# Fitting a minibinder to a bacterial four-helix bundle

The binder covers a patch of this bacterial four-helix bundle protein where several helices and a loop meet. Aromatic and aliphatic side chains line the patch, with charged ones around it. Every structure and binding effect described here is computed rather than measured.

Target sequence: MTEKELFIKNFKNRTKKFAVDIIALCDSLKESKATPVVTYQLIKSSSSTGANYRAACRARSKSEFFSKICIVVEEADESEYWLEIINDANLSNNKEELSRLTQEANEITKIMAKAKNSTYGK

Starting binder, 63 residues: NDDDDEEDEERDIAAIYVIASNPAIIETAIDVVKTLIKKTKNPKYKKRLERILPILEEEKKQQ

Computed backbone of the complex, before any changes:
Amino acid sequence: MTEKELFIKNFKNRTKKFAVDIIALCDSLKESKATPVVTYQLIKSSSSTGANYRAACRARSKSEFFSKICIVVEEADESEYWLEIINDANLSNNKEELSRLTQEANEITKIMAKAKNSTYGK
Amino acid sequence: NDDDDEEDEERDIAAIYVIASNPAIIETAIDVVKTLIKKTKNPKYKKRLERILPILEEEKKQQ
Repeated sequence: MTEKELFIKNFKNRTKKFAVDIIALCDSLKESKATPVVTYQLIKSSSSTGANYRAACRARSKSEFFSKICIVVEEADESEYWLEIINDANLSNNKEELSRLTQEANEITKIMAKAKNSTYGK
Repeated sequence: NDDDDEEDEERDIAAIYVIASNPAIIETAIDVVKTLIKKTKNPKYKKRLERILPILEEEKKQQ
């Protein structure tokens, strides 16, 4: 397996693991009127991050790839936002995991933003 | 600043492989690598890019 092929497999797994870890975090959140709303939004955005990355891998044109990567950037950034809401609203007792996942969302966003910016402009 | 530079270089490599993961846009990945080779002052990073470039060019030829 080439270095590139290994990267692709690992990054697909990384974005999937991100979504799975988000689900576990959400299952551990404090009961609150906010928790169902935040949980729904965060699970949706974190899952969509990986799903749209996989779609970008299969895009048939530069334009389609750019479109999918734009969605990945938006969904990863939205995931970071909801994690910040969880932190600022004190909805989690697991501050280490919350911080780790917040940093992971930021890192995914930064990587994908670089890919987006490099594919903008035909 | 030095730590930020290394993280940014790793993100550049990751972004190159994200782009190169799709055969339809491999030329864009090649262009990014060429640009970064010209710009960087870090010899280790430059060598990584110089190893990546021929791999991508060969993959393009086989399309």

The binder makes contact mainly through its first helix and the following loop. Each round mutates the best design so far, called the parent sequence.

## 1. I19S and V32P

What do I19S in the binder's first helix and V32P in its second do together? Predicted binding is far weaker. Ile19 packs against the target's Phe65, Ala115 and Thr119, whereas serine only hydrogen-bonds to Ser118. Proline loses the grazing contact of Val32 with the target's Ser118. Lost packing and a proline-strained helix are both plausible causes, and the pair is dropped.

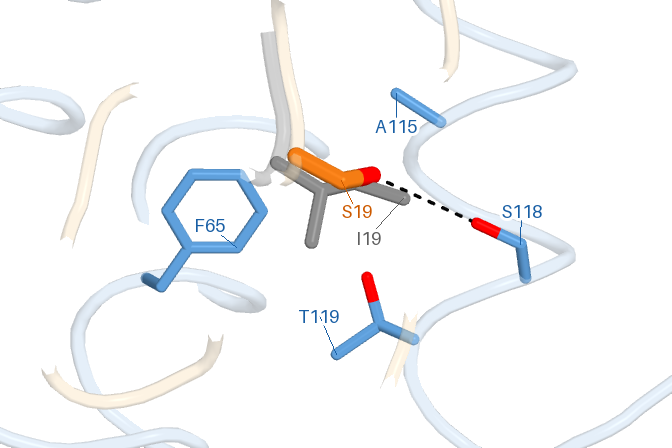
I19S near the target's Phe65, Ala115, Ser118 and Thr119, with the old side chain gray, the new one orange and target residues blue. Throughout, dashed lines are the polar contacts of just the one model drawn; the text goes by what most predictions agree on, which may be fewer bonds.

## 2. A15R and A20I

How do A15R and A20I, both in the first helix, fare? The design ranks far worse. The binder's Ala15 lies against the target's Lys114 and Ala115, and Ala20 against Lys4. The mutant cannot be placed reliably on the target, so its contacts are unknown. Larger side chains may not fit, though neither mutation can be singled out.

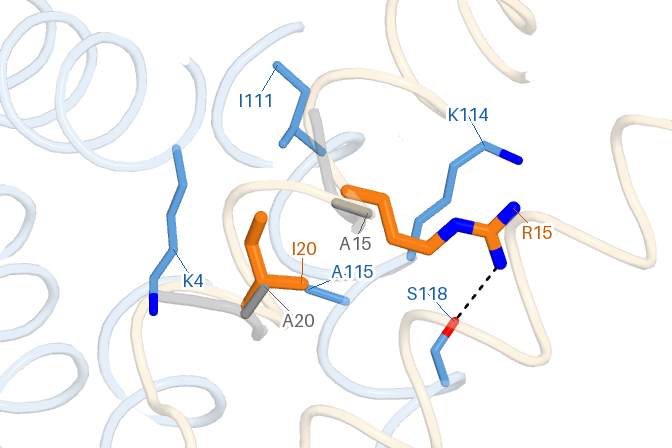
A15R and A20I with the target's Lys4, Ile111, Lys114, Ala115 and Ser118.

## 3. D8E

What follows from D8E, which lengthens an acid in the first helix? Predicted binding is about the same. Either side chain forms a salt bridge with the target's Lys114, so the extra reach seems unimportant. Asp8 stays.

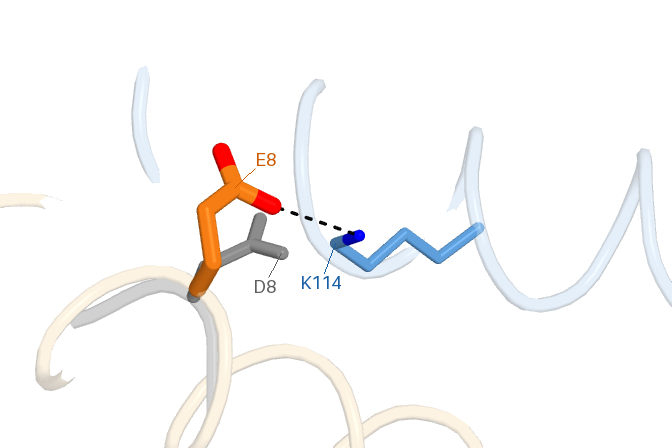
D8E beside the target's Lys114.

## 4. N22Y and I25D

How does the binder's loop respond to N22Y and I25D? The mutant is expected to be a far weaker binder. Asn22 hydrogen-bonds to the target's backbone at Ala56, Cys57 and Ala59, while tyrosine bonds at Ser61 and Lys62 instead. Asp25 gains a salt bridge with the target's Lys62 but gives up isoleucine's packing on Phe65, which the binder's Ile19 also loses. The new polar contacts apparently cannot make up for these losses.

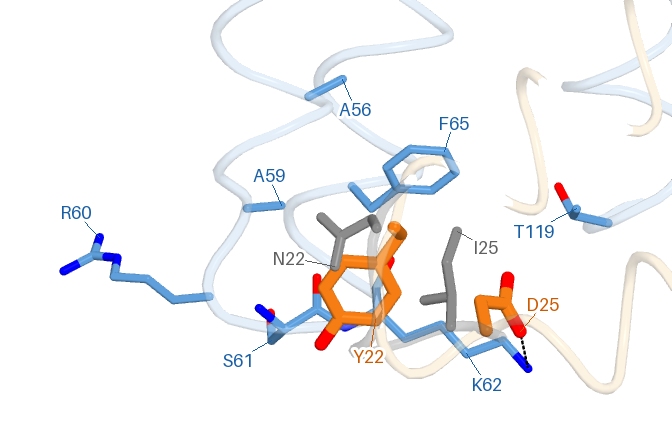
N22Y and I25D among the target's Ala56, Ala59, Ser61, Lys62 and Phe65.

## 5. E59N

What is the effect of E59N in the third helix? The ranking hardly moves. Asparagine still touches the target's Lys4 but lacks glutamate's salt bridge to it, suggesting that this charge pair contributes little. Glu59 remains.

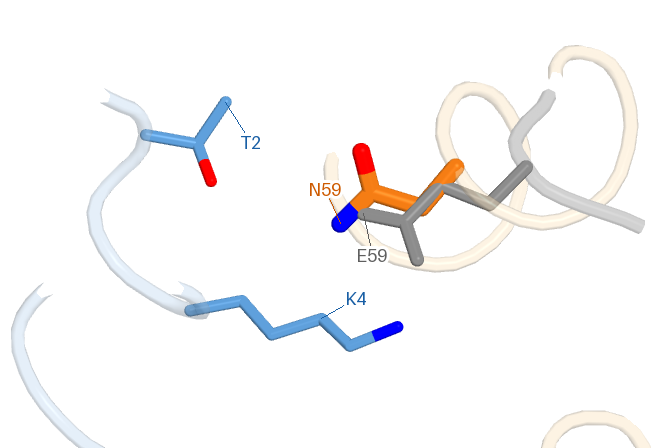
E59N near the target's Thr2 and Lys4.

## 6. Y17F

What happens when Y17F removes a hydroxyl from the first helix? The two designs are about level by the score. The hydrogen bond to the target's Glu3 disappears, while the ring still rests on Glu3, Lys4 and Phe7. The hydroxyl looks dispensable, but with nothing gained, Tyr17 is kept.

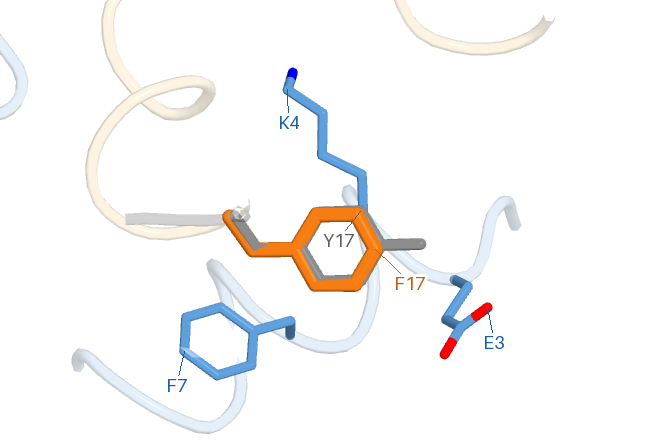
Y17F against the target's Glu3, Lys4 and Phe7.

## 7. V32N

How does V32N in the second helix compare with the parent sequence? It is predicted to bind more weakly and is discarded. Both residues merely graze the target's Ser118, so the contacts do not explain this. Asparagine is a poor helix former and may unsettle the binder itself.

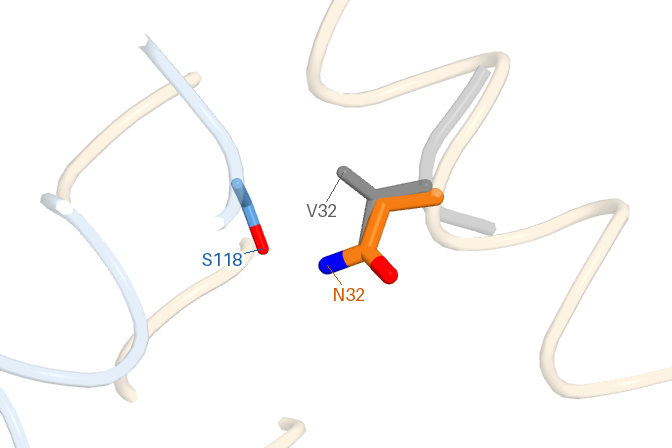
V32N near the target's Ser118.

## 8. I25L

What comes of I25L, a swap of isomers in the loop? Predicted binding is stronger. Both side chains pack on the target's Lys62 and Phe65, so no new partner accounts for the gain. Leucine branches farther from the backbone and may fit better against the lysine's hydrocarbon stem and the aromatic ring. This design becomes the parent sequence.

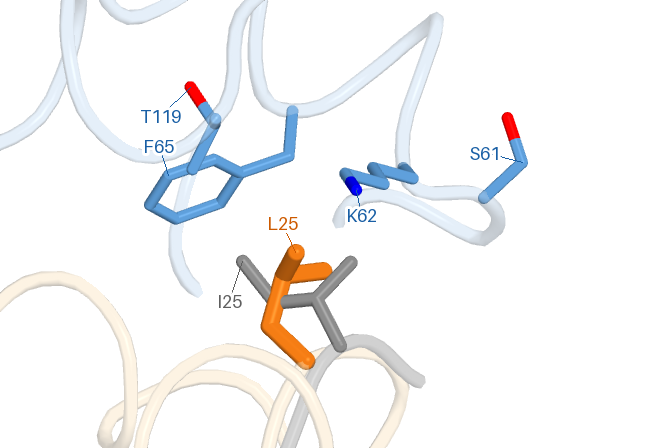
I25L with the target's Ser61, Lys62, Phe65 and Thr119.

## 9. A20R

Where does A20R in the first helix leave the design? It is far inferior by the score. Arginine keeps alanine's packing and backbone hydrogen bond with the target's Lys4, but its neighbors shift. The binder's Ala14 loses contact with Phe7, Tyr17 loses Lys4, and Ile19 trades Thr119 for Ser118. A bulky, positive side chain beside a lysine probably displaces the helix, and bulk could also explain round 2.

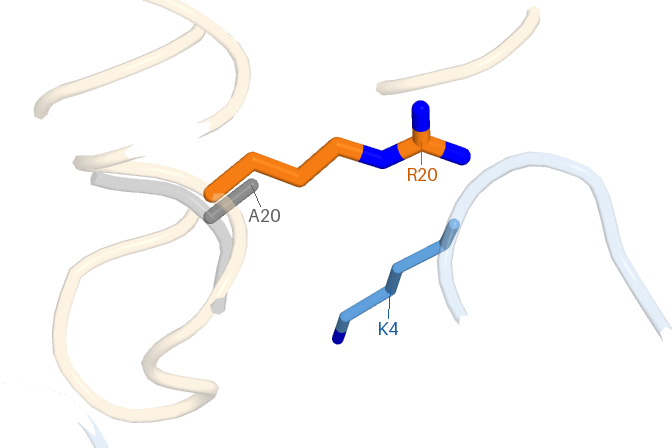
A20R beside the target's Lys4.

## 10. A24L and L25M

What do the loop mutations A24L and L25M do together? The design is predicted to bind more tightly. Ala24 only brushes the target's Ala59 and Arg60, whereas leucine packs on Arg60 and Ser61. Met25 keeps the target's Lys62 and Phe65 and also reaches Thr119. The binder's Ser21 gains packing and a hydrogen bond with the target's Tyr53. Broader coverage probably helps, though the credit cannot be divided. Both mutations enter the parent sequence.

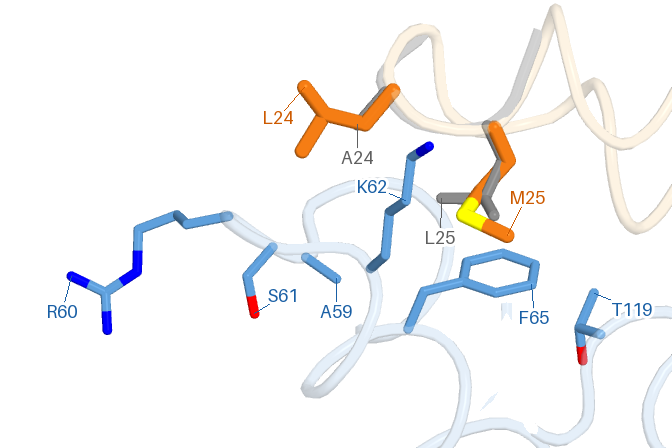
A24L and L25M with the target's Ala59, Arg60, Ser61, Lys62, Phe65 and Thr119.

## 11. I26L

What does I26L do at the start of the second helix? Predicted binding is essentially unchanged. Neither isomer makes lasting contact with the target, and the binder appears to accommodate both. Ile26 stays.

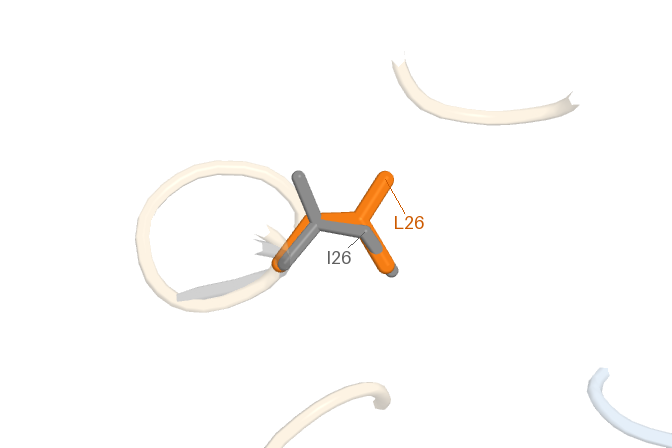
I26L, with no target residue near enough to draw.

## 12. E10R

How does E10R, a charge reversal in the first helix, fare? It ranks about the same and is not adopted. Neither side chain steadily engages the target, which likely explains why the charge matters so little.

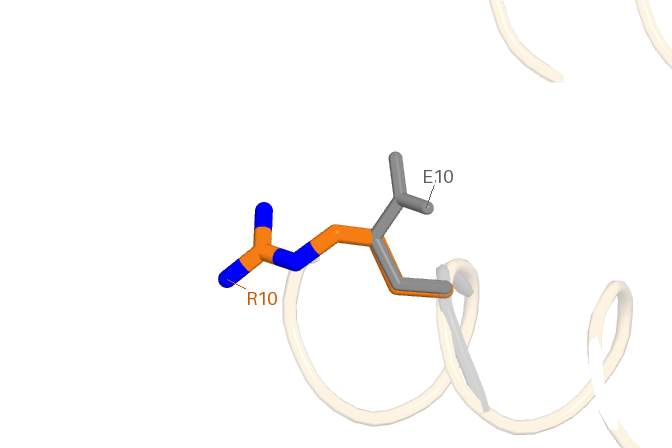
E10R, with no target residue within drawing range.

## 13. N22E

What is the result of N22E in the loop? The mutant is expected to be a weaker binder. Of asparagine's hydrogen bonds to the target's backbone at Ala56, Cys57 and Ala59, glutamate keeps only the last. The binder's Ser21 also loses Tyr53, and Val18 loses Phe11. An amide can both donate and accept hydrogen bonds, while a carboxylate only accepts, which may be why Asn22 suits this stretch of backbone.

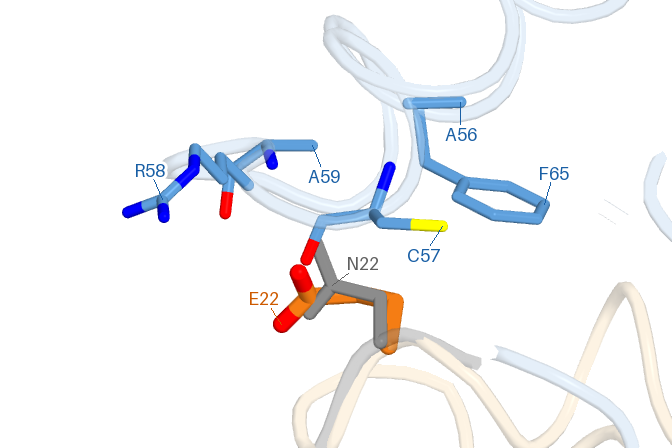
N22E by the target's Ala56, Cys57, Arg58, Ala59 and Phe65.

## 14. E27D

What happens when E27D shortens an acid in the second helix? The score is much the same. The charge is preserved and neither residue holds a contact with the target. Glu27 remains.

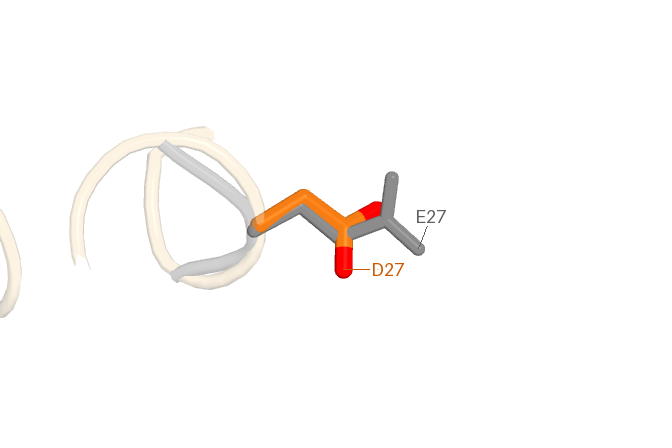
E27D, with no target residue close enough to show.

## 15. N22L and L24Y

How do N22L and L24Y in the loop compare with the parent sequence? Predicted binding is far weaker. Leu22 packs on the target's Cys57, Ala59 and Phe65, but its side chain cannot form asparagine's hydrogen bonds. Tyr24 keeps leucine's packing partners and adds bonds to the target's backbone at Ala59, Arg60 and Ser61. Meanwhile, the binder's Val18, Ala20 and Ser21 each lose a contact. Removing Asn22 is a likely cause, given round 13, but the tyrosine may contribute.

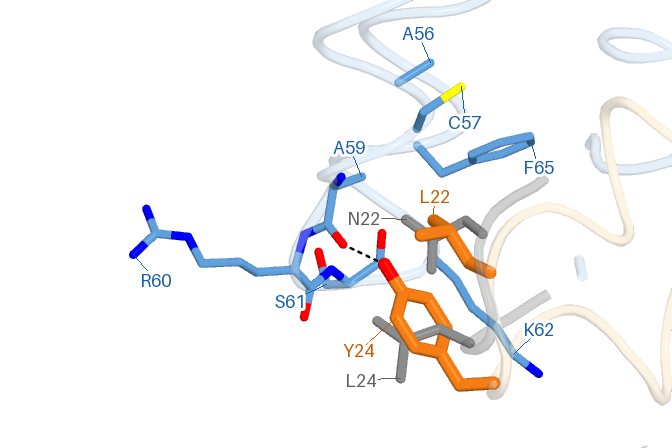
N22L and L24Y along the target's Ala56, Cys57, Ala59, Arg60, Ser61, Lys62 and Phe65.

## 16. V32T and K47A

What do V32T in the second helix and K47A in the third bring? The design ranks level with the parent sequence, which is retained. Thr32 skims the target's Ser118 as valine does, and the binder's position 47 has no stable contact before or after. Threonine shares valine's branched shape, perhaps explaining why it seems tolerated where asparagine is not.

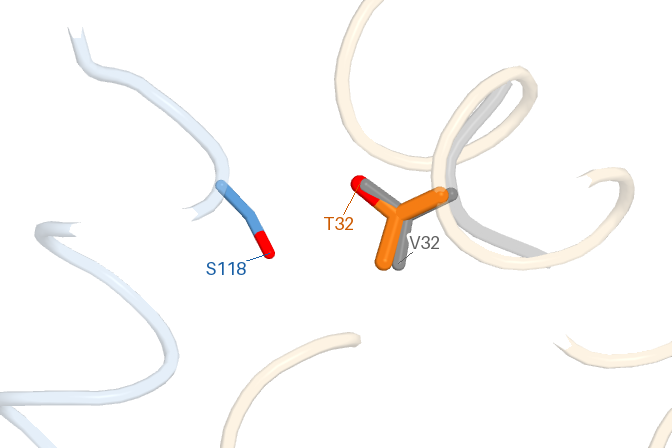
V32T near the target's Ser118.

## 17. V18W

What does V18W do in the first helix? The mutant is predicted to bind far more weakly. Val18 nestles among the target's Phe7, Phe11, Tyr53, Met112 and Ala115. Tryptophan reaches Ala56, Ile69 and Val72 but loses both phenylalanines, while the binder's Ala20 loses Lys4 and Ser21 loses Tyr53. The large ring probably overfills the pocket and shifts the helix, so Val18 stays.

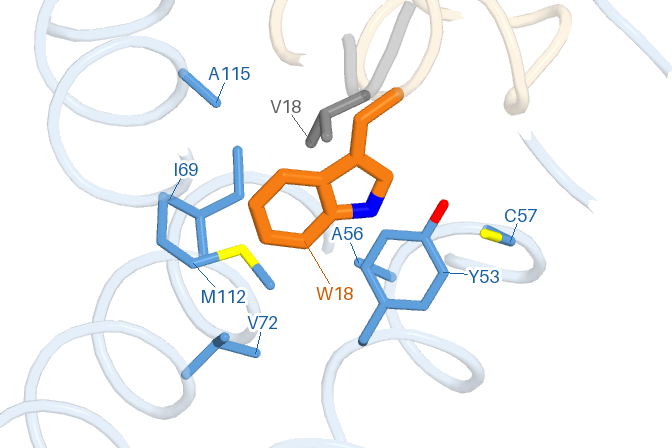
V18W among the target's Tyr53, Ala56, Ile69, Val72, Met112 and Ala115.

## What this target wants from a binder

The best design is that of round 10, with Leu24 and Met25 replacing the original Ala24 and Ile25. It ranks far better than the start, and its interface is modelled with confidence.

Final binder: NDDDDEEDEERDIAAIYVIASNPLMIETAIDVVKTLIKKTKNPKYKKRLERILPILEEEKKQQ

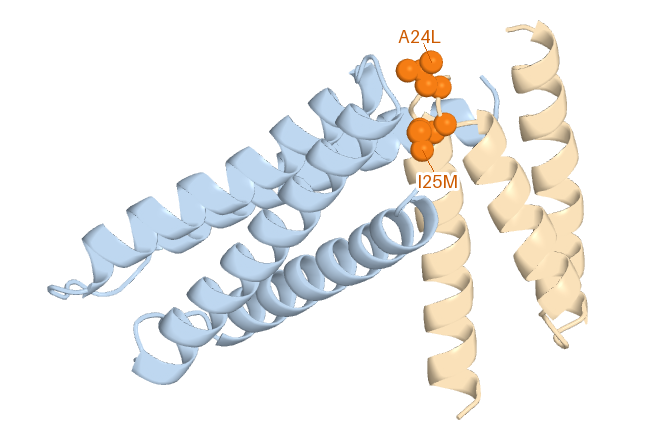
The whole final complex, with the target pale blue, the binder pale orange and side chains that differ from the start as orange spheres.

The predictions favor a closely seated first helix, with compact, nonpolar Val18 in the target's aromatic pocket and a small residue at binder position 20 beside the target's Lys4. A ring at binder position 17 works with or without its hydroxyl. Small Ala15 and hydrophobic Ile19 also seem worth keeping, though each is changed only as part of a pair.

In the binder's loop, the predictions favor Asn22 for bonding to the target's backbone, and leucine and methionine at positions 24 and 25 for covering the target's Arg60 to Lys62, Phe65 and Thr119. The binder's Asp8, Arg11 and Asp12 pair with the target's Lys114 and Glu107, but of these only position 8 is varied, and it accepts either acid.

The predictions argue against bulk at binder positions 18 and 20, replacing Asn22, and putting asparagine, or possibly proline, at position 32. Trading nonpolar packing for a new polar contact also looks unpromising, while the mutations tried away from the interface make little difference.